Client: The target is tRNA pseudouridine32 synthase / 23S rRNA pseudouridine746 synthase from Marinagarivorans, possibly just one domain of it: MIDIVLDHADFVVVHKPAGMAVHAHEGATLLEAVRRHFNNNDIHPVHRLDLGTSGLVILAKTTAANKAFCQMFAEGQVQKMYLALSDGPAKKKQGWVKGDMAKARGGSYKLLRSMLNPAVTYGMSFGEAGQPRLWWLRPKTGKTHQLRVALKALGASIMGDTRYGGSQAKRLYLHAWGLRFNYAGERYDIHAWPNTGEYFEDLITNKRIEPNQNPWNLAWPKSFDVTAGVQPQ

The starting minibinder is: QRRDAEPRVDTTDPLITVIDINRERDGVRIVTITLKNRSTTEPVTVTVEEFRSPRSRRRVRTVEVRVEPGRTATVTIELRR

A model of the two together, with the target as the first chain:
């Protein structure tokens, strides 16, 4: 059973559960579930999330939409917002993380000091004594493991991300919370809160977040939105 | 008069998941709020509040929504600018 957030004529937005791949050669995948639901084998992913990352995924229902969305992602025309949790004090509580990324051992990636084709992320965080640190993350690029590497670089490895130095947990505490984009003359601003993970549930229970909270209205750097061409609203 | 109104879900129930979709075309903003009750046994009543702006705590309208166990409920709000 898939969780459909928006069913458009040309595309669909789904809420991917943690632990499900978007597309893979083995195991149940989100793509296979969506294709079965719509009885449409021409549905294609236009971006993806890590296996352990939950949240919003766009899939194209038509060839034209596939081309349009792939171009929009490649040109940075889709604004993305992620929610994450980290343990312990962070080395930095907010800022840019920029750098080329390279493969490292064991299927991991590392951040380089070179800037030939850099991964670019801005993060903001909120701490409370004795509790996980809450992060809002805006990637400008979509490189493999980018946000996990970015938070490691800030000294704030994600809870459940043992590959990148995070504490053990029952899930990776990374969630694709929001998407903003323009398509066919309409502006879309879509978000969904995580529905699994006790530490995400604690945020709501402890009133560290409220369902009507709008992280787009935080004090993001003004230079962040210039290259996207999309104004937050 | 409803300028810059921003819908808000007023719940502290950890078993309610909120999904919010905003669409805008030609000055008309359509906000779809889906409330998912993750409980298998207990209904939850949720208040949906409209506010004057994204940062305002002043509500302008209130709708109460009952969400049955394991079910979703949807509220659609149309805002004109």

Consultant: All structures and binding effects here are computed estimates, and none has been tested by experiment.

Client: The first variant gives the binder glutamate in place of Pro7 and methionine in place of Ile21. What happens?

Consultant: Pro7, in the first strand, has no stable target contact, while Ile21, in the second, rests against the target's Val5, Leu6 and Ile190. The pair is predicted to be neutral. Glu7 finds no steady partner either, and the binder shifts, with Met21 meeting the target's Tyr188 instead, perhaps an even trade. The starting design remains the current lead.

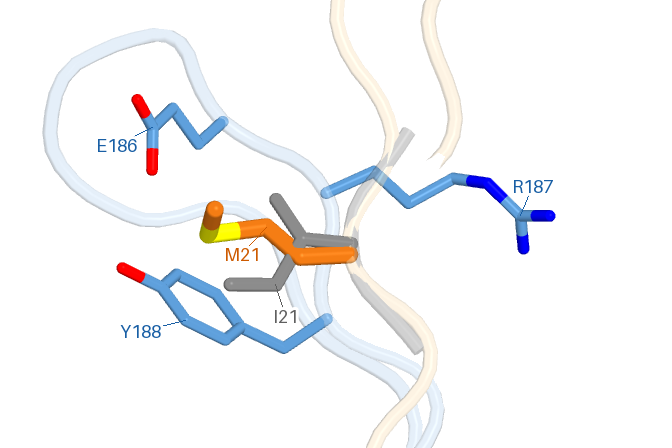
Methionine (orange) in place of Ile21 (gray, from the old binder overlaid on the new pose), with target residues Glu186, Arg187 and Tyr188 in blue. Throughout, dashed lines are the polar contacts of just the one model drawn; the text follows the consensus of the predictions, so the two can differ.

Client: What about valine in place of Asp20?

Consultant: Asp20 lies against the target's His191, and their backbones hydrogen-bond, strand to strand. Computed binding goes up sharply, making this the current lead. Valine keeps both contacts, while the binder's Pro14, Thr17 and Val18 gain contacts with the target's Glu201, Asn195 and Trp193, respectively. Valine favors a strand conformation and has no charge to bury, which probably steadies the pairing.

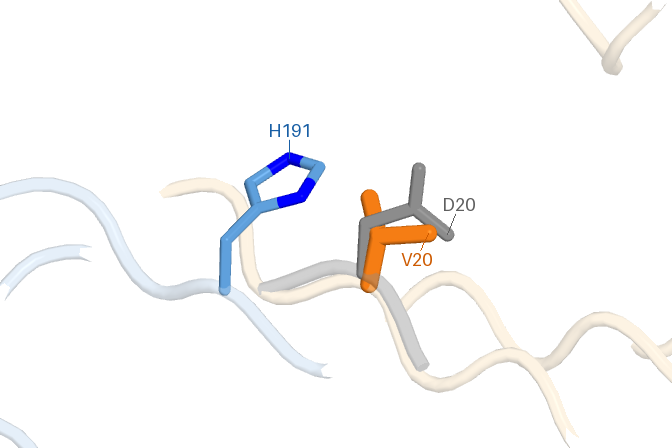
Valine in place of Asp20, with the target's His191.

Client: And lysine in place of Ile19, with phenylalanine in place of Arg38?

Consultant: Ile19 touches the target's Val5 and Ala192. Arg38, in a loop, hydrogen-bonds to the backbone of target Asn195 and forms a salt bridge with Glu201. The variant is inferior by the score and is dropped. Lys19 keeps its neighbors and pairs with target Asp3, but the binder's Lys36 loses that same partner. Phe38 still touches Asn195 without either polar bond. The lost bonds may explain the decline, though neither substitution is isolated.

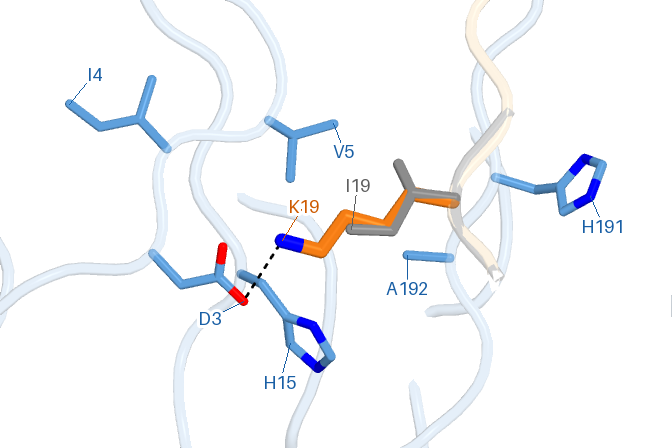
Lysine in place of Ile19, with target residues including Asp3, Val5 and Ala192.

Client: How does glutamate in place of Asp10 do, alongside glycine in place of Thr17?

Consultant: Asp10, in the first strand, has no lasting target contact, and Thr17, in the second, hydrogen-bonds to the target's Asn195. The combination is predicted to improve binding and becomes the current lead, retaining Val20. Gly17 only grazes Asn195, and Glu10 sits against target Glu210 despite their like charges, so neither contact explains the gain. The binder's Val9 and Thr11 now settle on target Trp193, and its Arg8 moves from Asn212 to Gln213. That rearrangement may be the benefit, but I cannot assign it to either substitution.

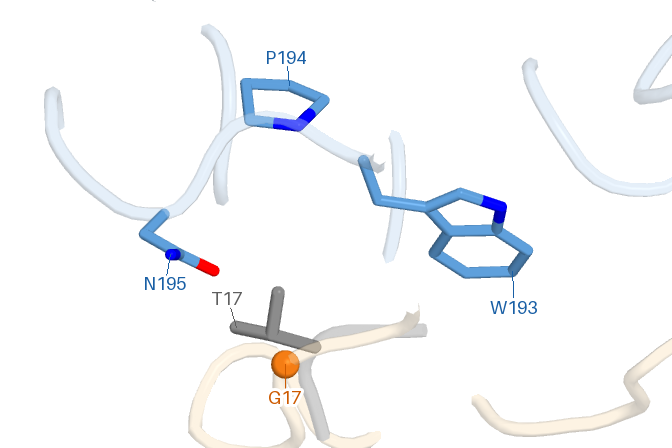
Glycine in place of Thr17, with the target's Trp193, Pro194 and Asn195.

Client: What comes of threonine in place of Val9?

Consultant: Val9 leans on the target's Trp193, and its backbone hydrogen-bonds to Gln213. Threonine is predicted to be strongly deleterious, so valine stays. The binder shifts, Thr9 merely brushes target Pro211, and the binder's Thr11 leaves Trp193. Threonine has nearly valine's shape, which suggests that a hydroxyl is a poor substitute for a methyl against this aromatic ring.

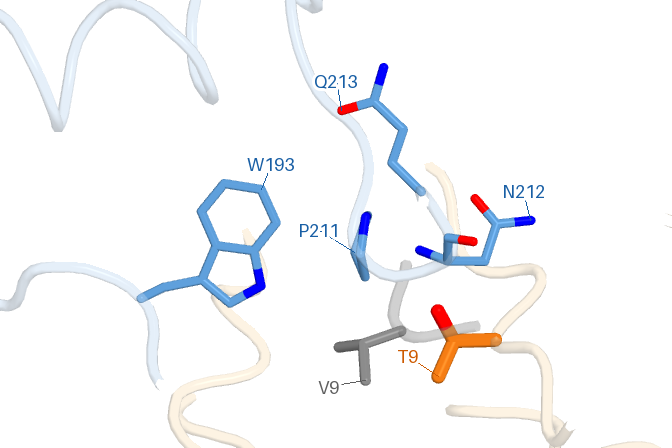
Threonine in place of Val9, with the target's Trp193, Pro211, Asn212 and Gln213.

Client: Suppose threonine goes in place of both Val20 and Asn22?

Consultant: Val20 pairs with the target's His191. Asn22, further along the strand, pairs with Asp189 and also touches it through its side chain, hydrogen-bonding to its backbone. Computed binding goes down, and the lead stands. Both backbone pairings survive, and Thr20 even adds a hydrogen bond to His191. However, Thr22 lacks the extra contacts, and the binder's Val9 and Thr11 lose Trp193. The new bond apparently cannot offset these losses.

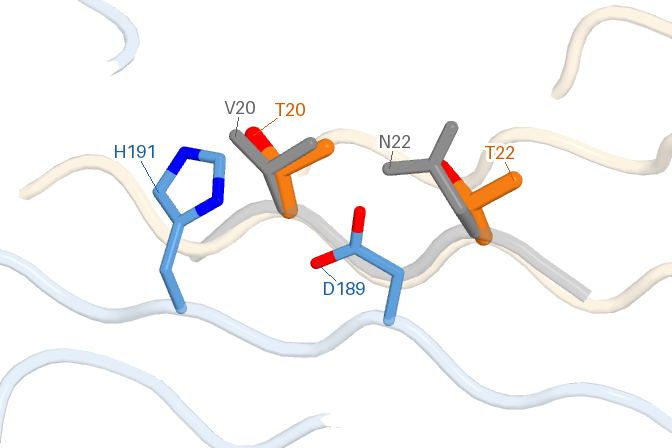
Threonines in place of Val20 and Asn22, with the target's Asp189 and His191.

Client: What about isoleucine in place of Val9, plus asparagine in place of Val20?

Consultant: These valines sit on the target's Trp193 and His191, respectively. The variant is far inferior by the score and is set aside. Asn20 keeps the His191 contacts, but the binder moves and Ile9 leaves Trp193, scarcely reaching target Asn212. Isoleucine may be too large there, and asparagine suits a strand less well than valine. Either could be responsible.

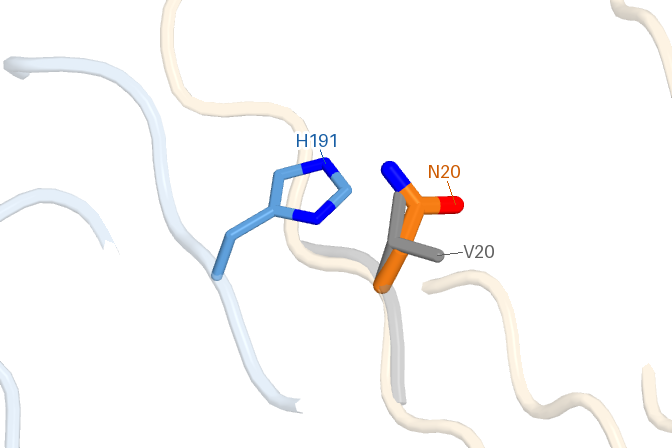
Asparagine in place of Val20, with the target's His191.

Client: And alanine in place of Val18?

Consultant: Val18, in the second strand, meets the target's Trp193 through both its side chain and a backbone hydrogen bond. Alanine is predicted to impair binding severely and is not kept. The backbone bond remains, but the side-chain contact disappears, the binder shifts, and its Val9 also comes off Trp193. The two valines probably support each other around the tryptophan, a job for which alanine is too short.

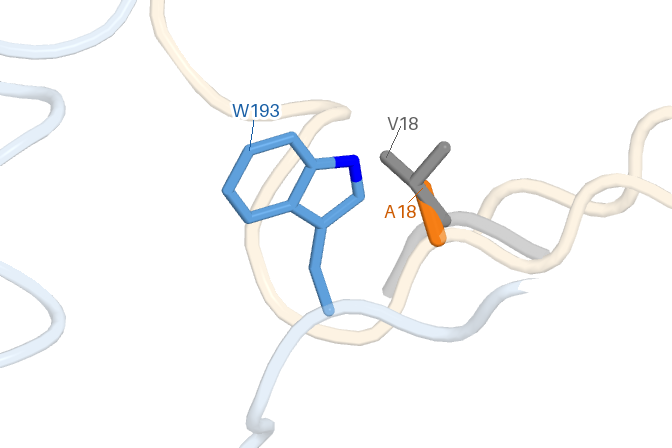
Alanine in place of Val18, with the target's Trp193.

Client: What does threonine in place of Asn22 do alone?

Consultant: Asn22 has both backbone and side-chain contacts with the target's Asp189. Computed binding is about level, so the lead is unchanged. Thr22 keeps just the backbone pairing, and the binder's Arg25 gains a salt bridge to target Glu186. The asparagine side chain seems dispensable, which points to Thr20 as the likelier cause of the double-threonine decline.

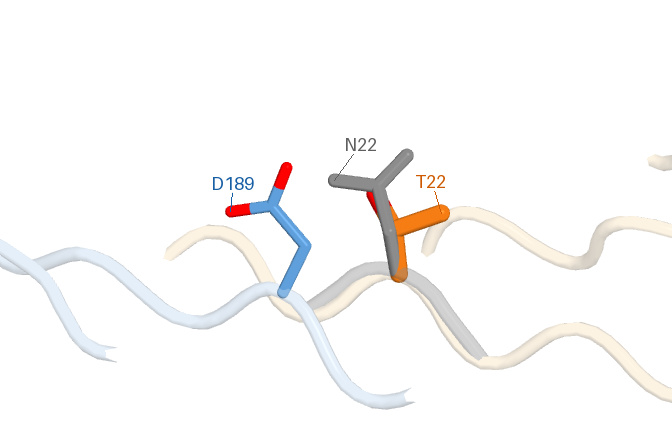
Threonine in place of Asn22, with the target's Asp189.

Client: How about valine in place of Ile19?

Consultant: In the current lead, Ile19 touches the target's Val5. The substitution is predicted to be neutral and is not adopted. Valine reaches the same partner, so isoleucine's extra carbon appears to add little.

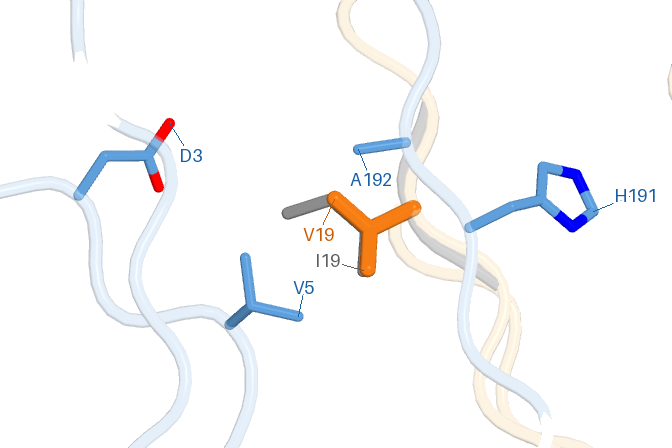
Valine in place of Ile19, with the target's Asp3, Val5, His191 and Ala192.

Client: And lysine in place of Arg25?

Consultant: Arg25, far along the second strand, lies against the target's Glu186. By the score the two designs are comparable, and arginine stays. Lysine keeps the contact, plausibly because it is also long and positive. The binder's Arg8 loses target Gln213 at no evident cost.

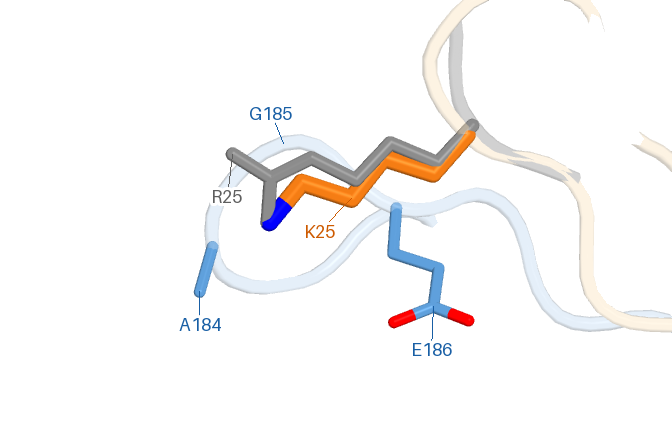
Lysine in place of Arg25, with the target's Ala184, Gly185 and Glu186.

Client: What if aspartate in place of Glu6 joins threonine in place of Asn22?

Consultant: Glu6, in the first strand, rests on the target's Asn214 and hydrogen-bonds to it, while Asn22 pairs with Asp189. Computed binding hardly moves, so the lead holds. The shorter Asp6 loses the close fit but keeps the hydrogen bond, and Thr22 keeps the backbone pairing. Those bonds may be all these positions need to supply.

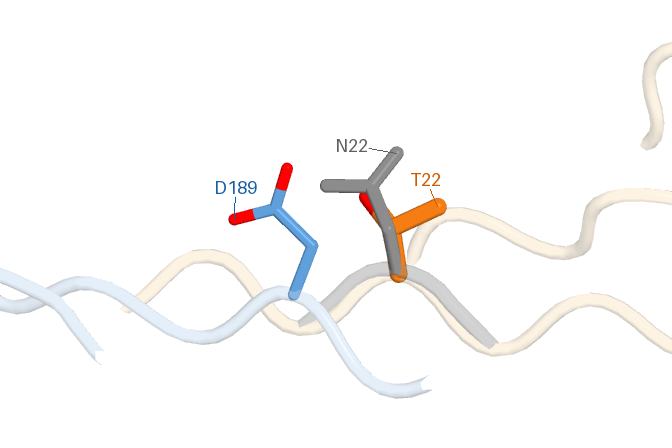
Threonine in place of Asn22, with the target's Asp189.

Client: What is the effect of alanine in place of Leu15?

Consultant: Leu15 sits in a loop and has no consistent contact with the target. Alanine is predicted to leave binding much the same and is not carried forward. It makes no steady contact either, so this side chain probably lies outside the interface.

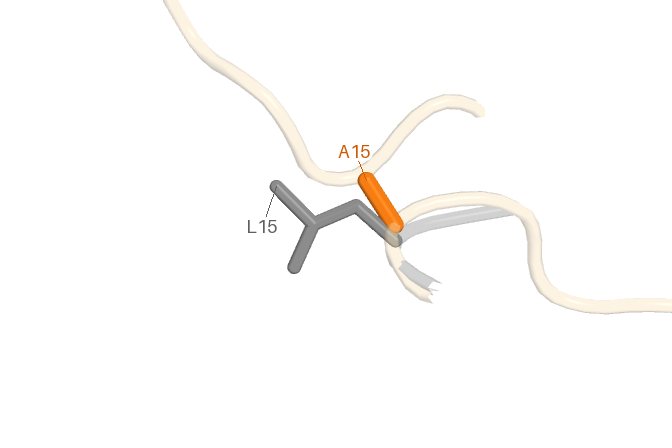
Alanine in place of Leu15, with no target residue close enough to be drawn.

Client: And phenylalanine in place of Val9?

Consultant: Val9 provides contact with the target's Trp193 and a backbone bond to Gln213. Computed binding goes down steeply, and valine is retained. Phe9 lies against target Pro211 and Asn212 instead, its backbone bond switches to Asn212, and the binder's Thr11 loses Trp193. Together with the threonine and isoleucine variants, this suggests a site that needs a side chain both small and nonpolar.

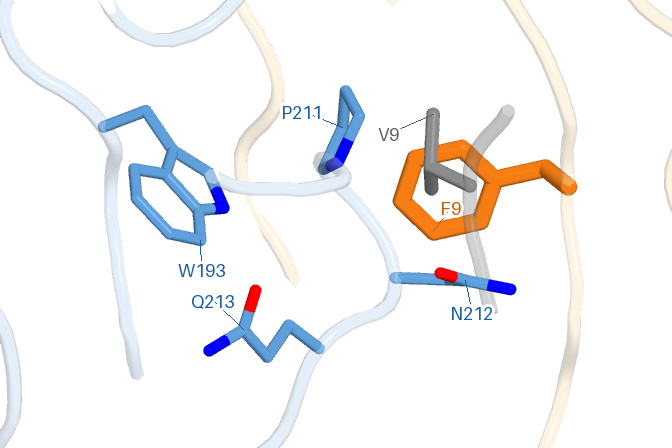
Phenylalanine in place of Val9, with the target's Trp193, Pro211, Asn212 and Gln213.

Client: How does aspartate in place of Glu6 fare with valine in place of Ile19?

Consultant: Glu6 contacts the target's Asn214, and Ile19 its Val5. Together the substitutions are predicted to be neutral, leaving the lead as it is. Asp6 still hydrogen-bonds to Asn214 and Val19 still touches Val5, so both positions seem to tolerate a shorter side chain of the same kind.

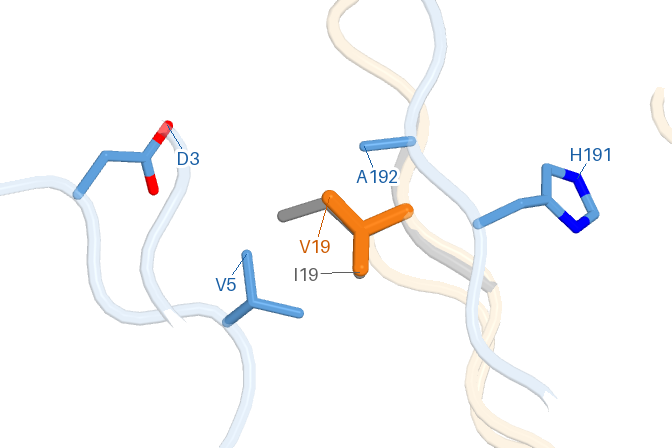
Valine in place of Ile19, with the target's Asp3, Val5, His191 and Ala192.

Client: And alanine in place of Leu15 with threonine in place of Asn22?

Consultant: Leu15 has no regular target partner, and Asn22 pairs with the target's Asp189. This variant is roughly equal by the score and is not taken up. Ala15 stays clear of the target, Thr22 keeps the backbone bond, and the binder's Arg25 again forms a salt bridge with target Glu186. Two individually neutral substitutions show no sign of helping each other.

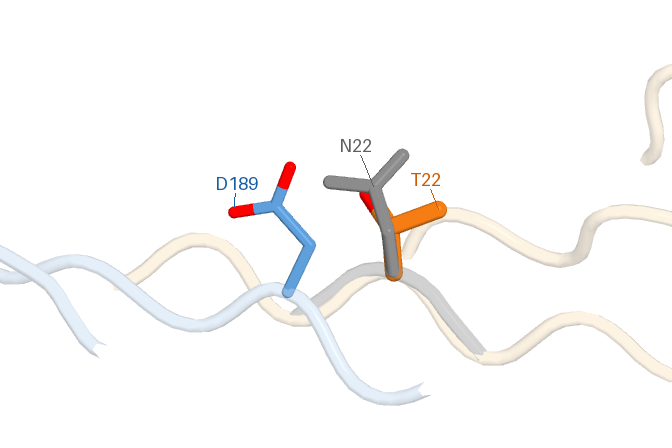
Threonine in place of Asn22, with the target's Asp189.

Client: What about methionine in place of Val18?

Consultant: Val18 holds the target's Trp193 by backbone and side chain. Methionine is predicted to impair binding, though less than alanine, so valine stays. Met18 keeps both contacts and extends to target Pro211, but the binder's Val9 moves off Trp193 toward Pro211 and Asn212. Both a shorter and a longer side chain thus appear to disturb the fit of the neighboring valine.

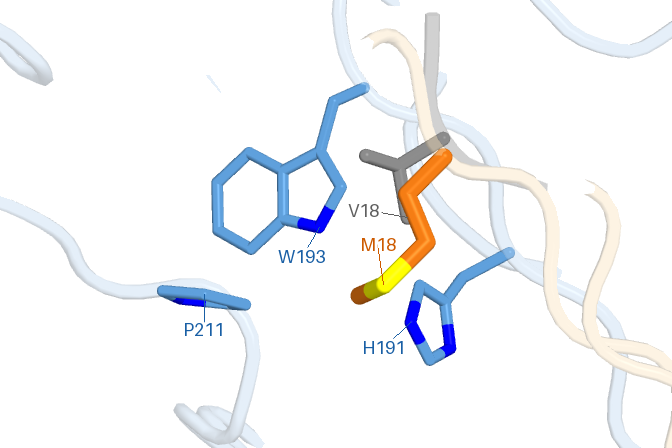
Methionine in place of Val18, with the target's His191, Trp193 and Pro211.

Client: Which design is best overall?

Consultant: The one with glutamate in place of Asp10, glycine in place of Thr17 and valine in place of Asp20. It is far superior to the start by the score, and its interface is modeled with confidence: QRRDAEPRVETTDPLIGVIVINRERDGVRIVTITLKNRSTTEPVTVTVEEFRSPRSRRRVRTVEVRVEPGRTATVTIELRR

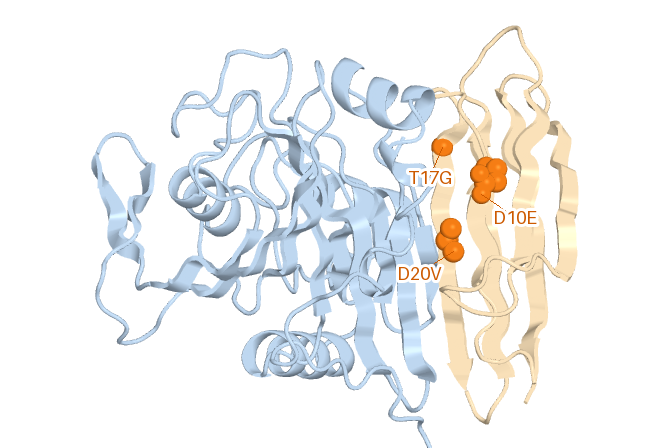
The final complex, with the target pale blue, the binder pale orange and the side chains that differ from the start as orange spheres.

Client: So what does this target want from a binder?

Consultant: The predictions favor a binder strand that pairs its backbone, at positions 18, 20, 22 and 24, with the target's Trp193, His191, Asp189 and Arg187. Valine is preferred at binder position 20, rather than a charged or polar residue. Valines at 9 and 18, joined by Thr11, should surround the target's Trp193. Avoid larger or polar side chains at 9, and shorter or longer ones at 18.

Glu10 and Gly17 are favored as a pair. Keeping Arg38 near target Asn195 is prudent, although it was only changed together with Ile19. The models allow more freedom elsewhere in the binder: isoleucine or valine at 19, either acidic residue at 6, arginine or lysine at 25, asparagine or threonine at 22, and leucine or alanine at 15. Above all, they disfavor adding a hydrogen bond or contact at the expense of the fit around Trp193.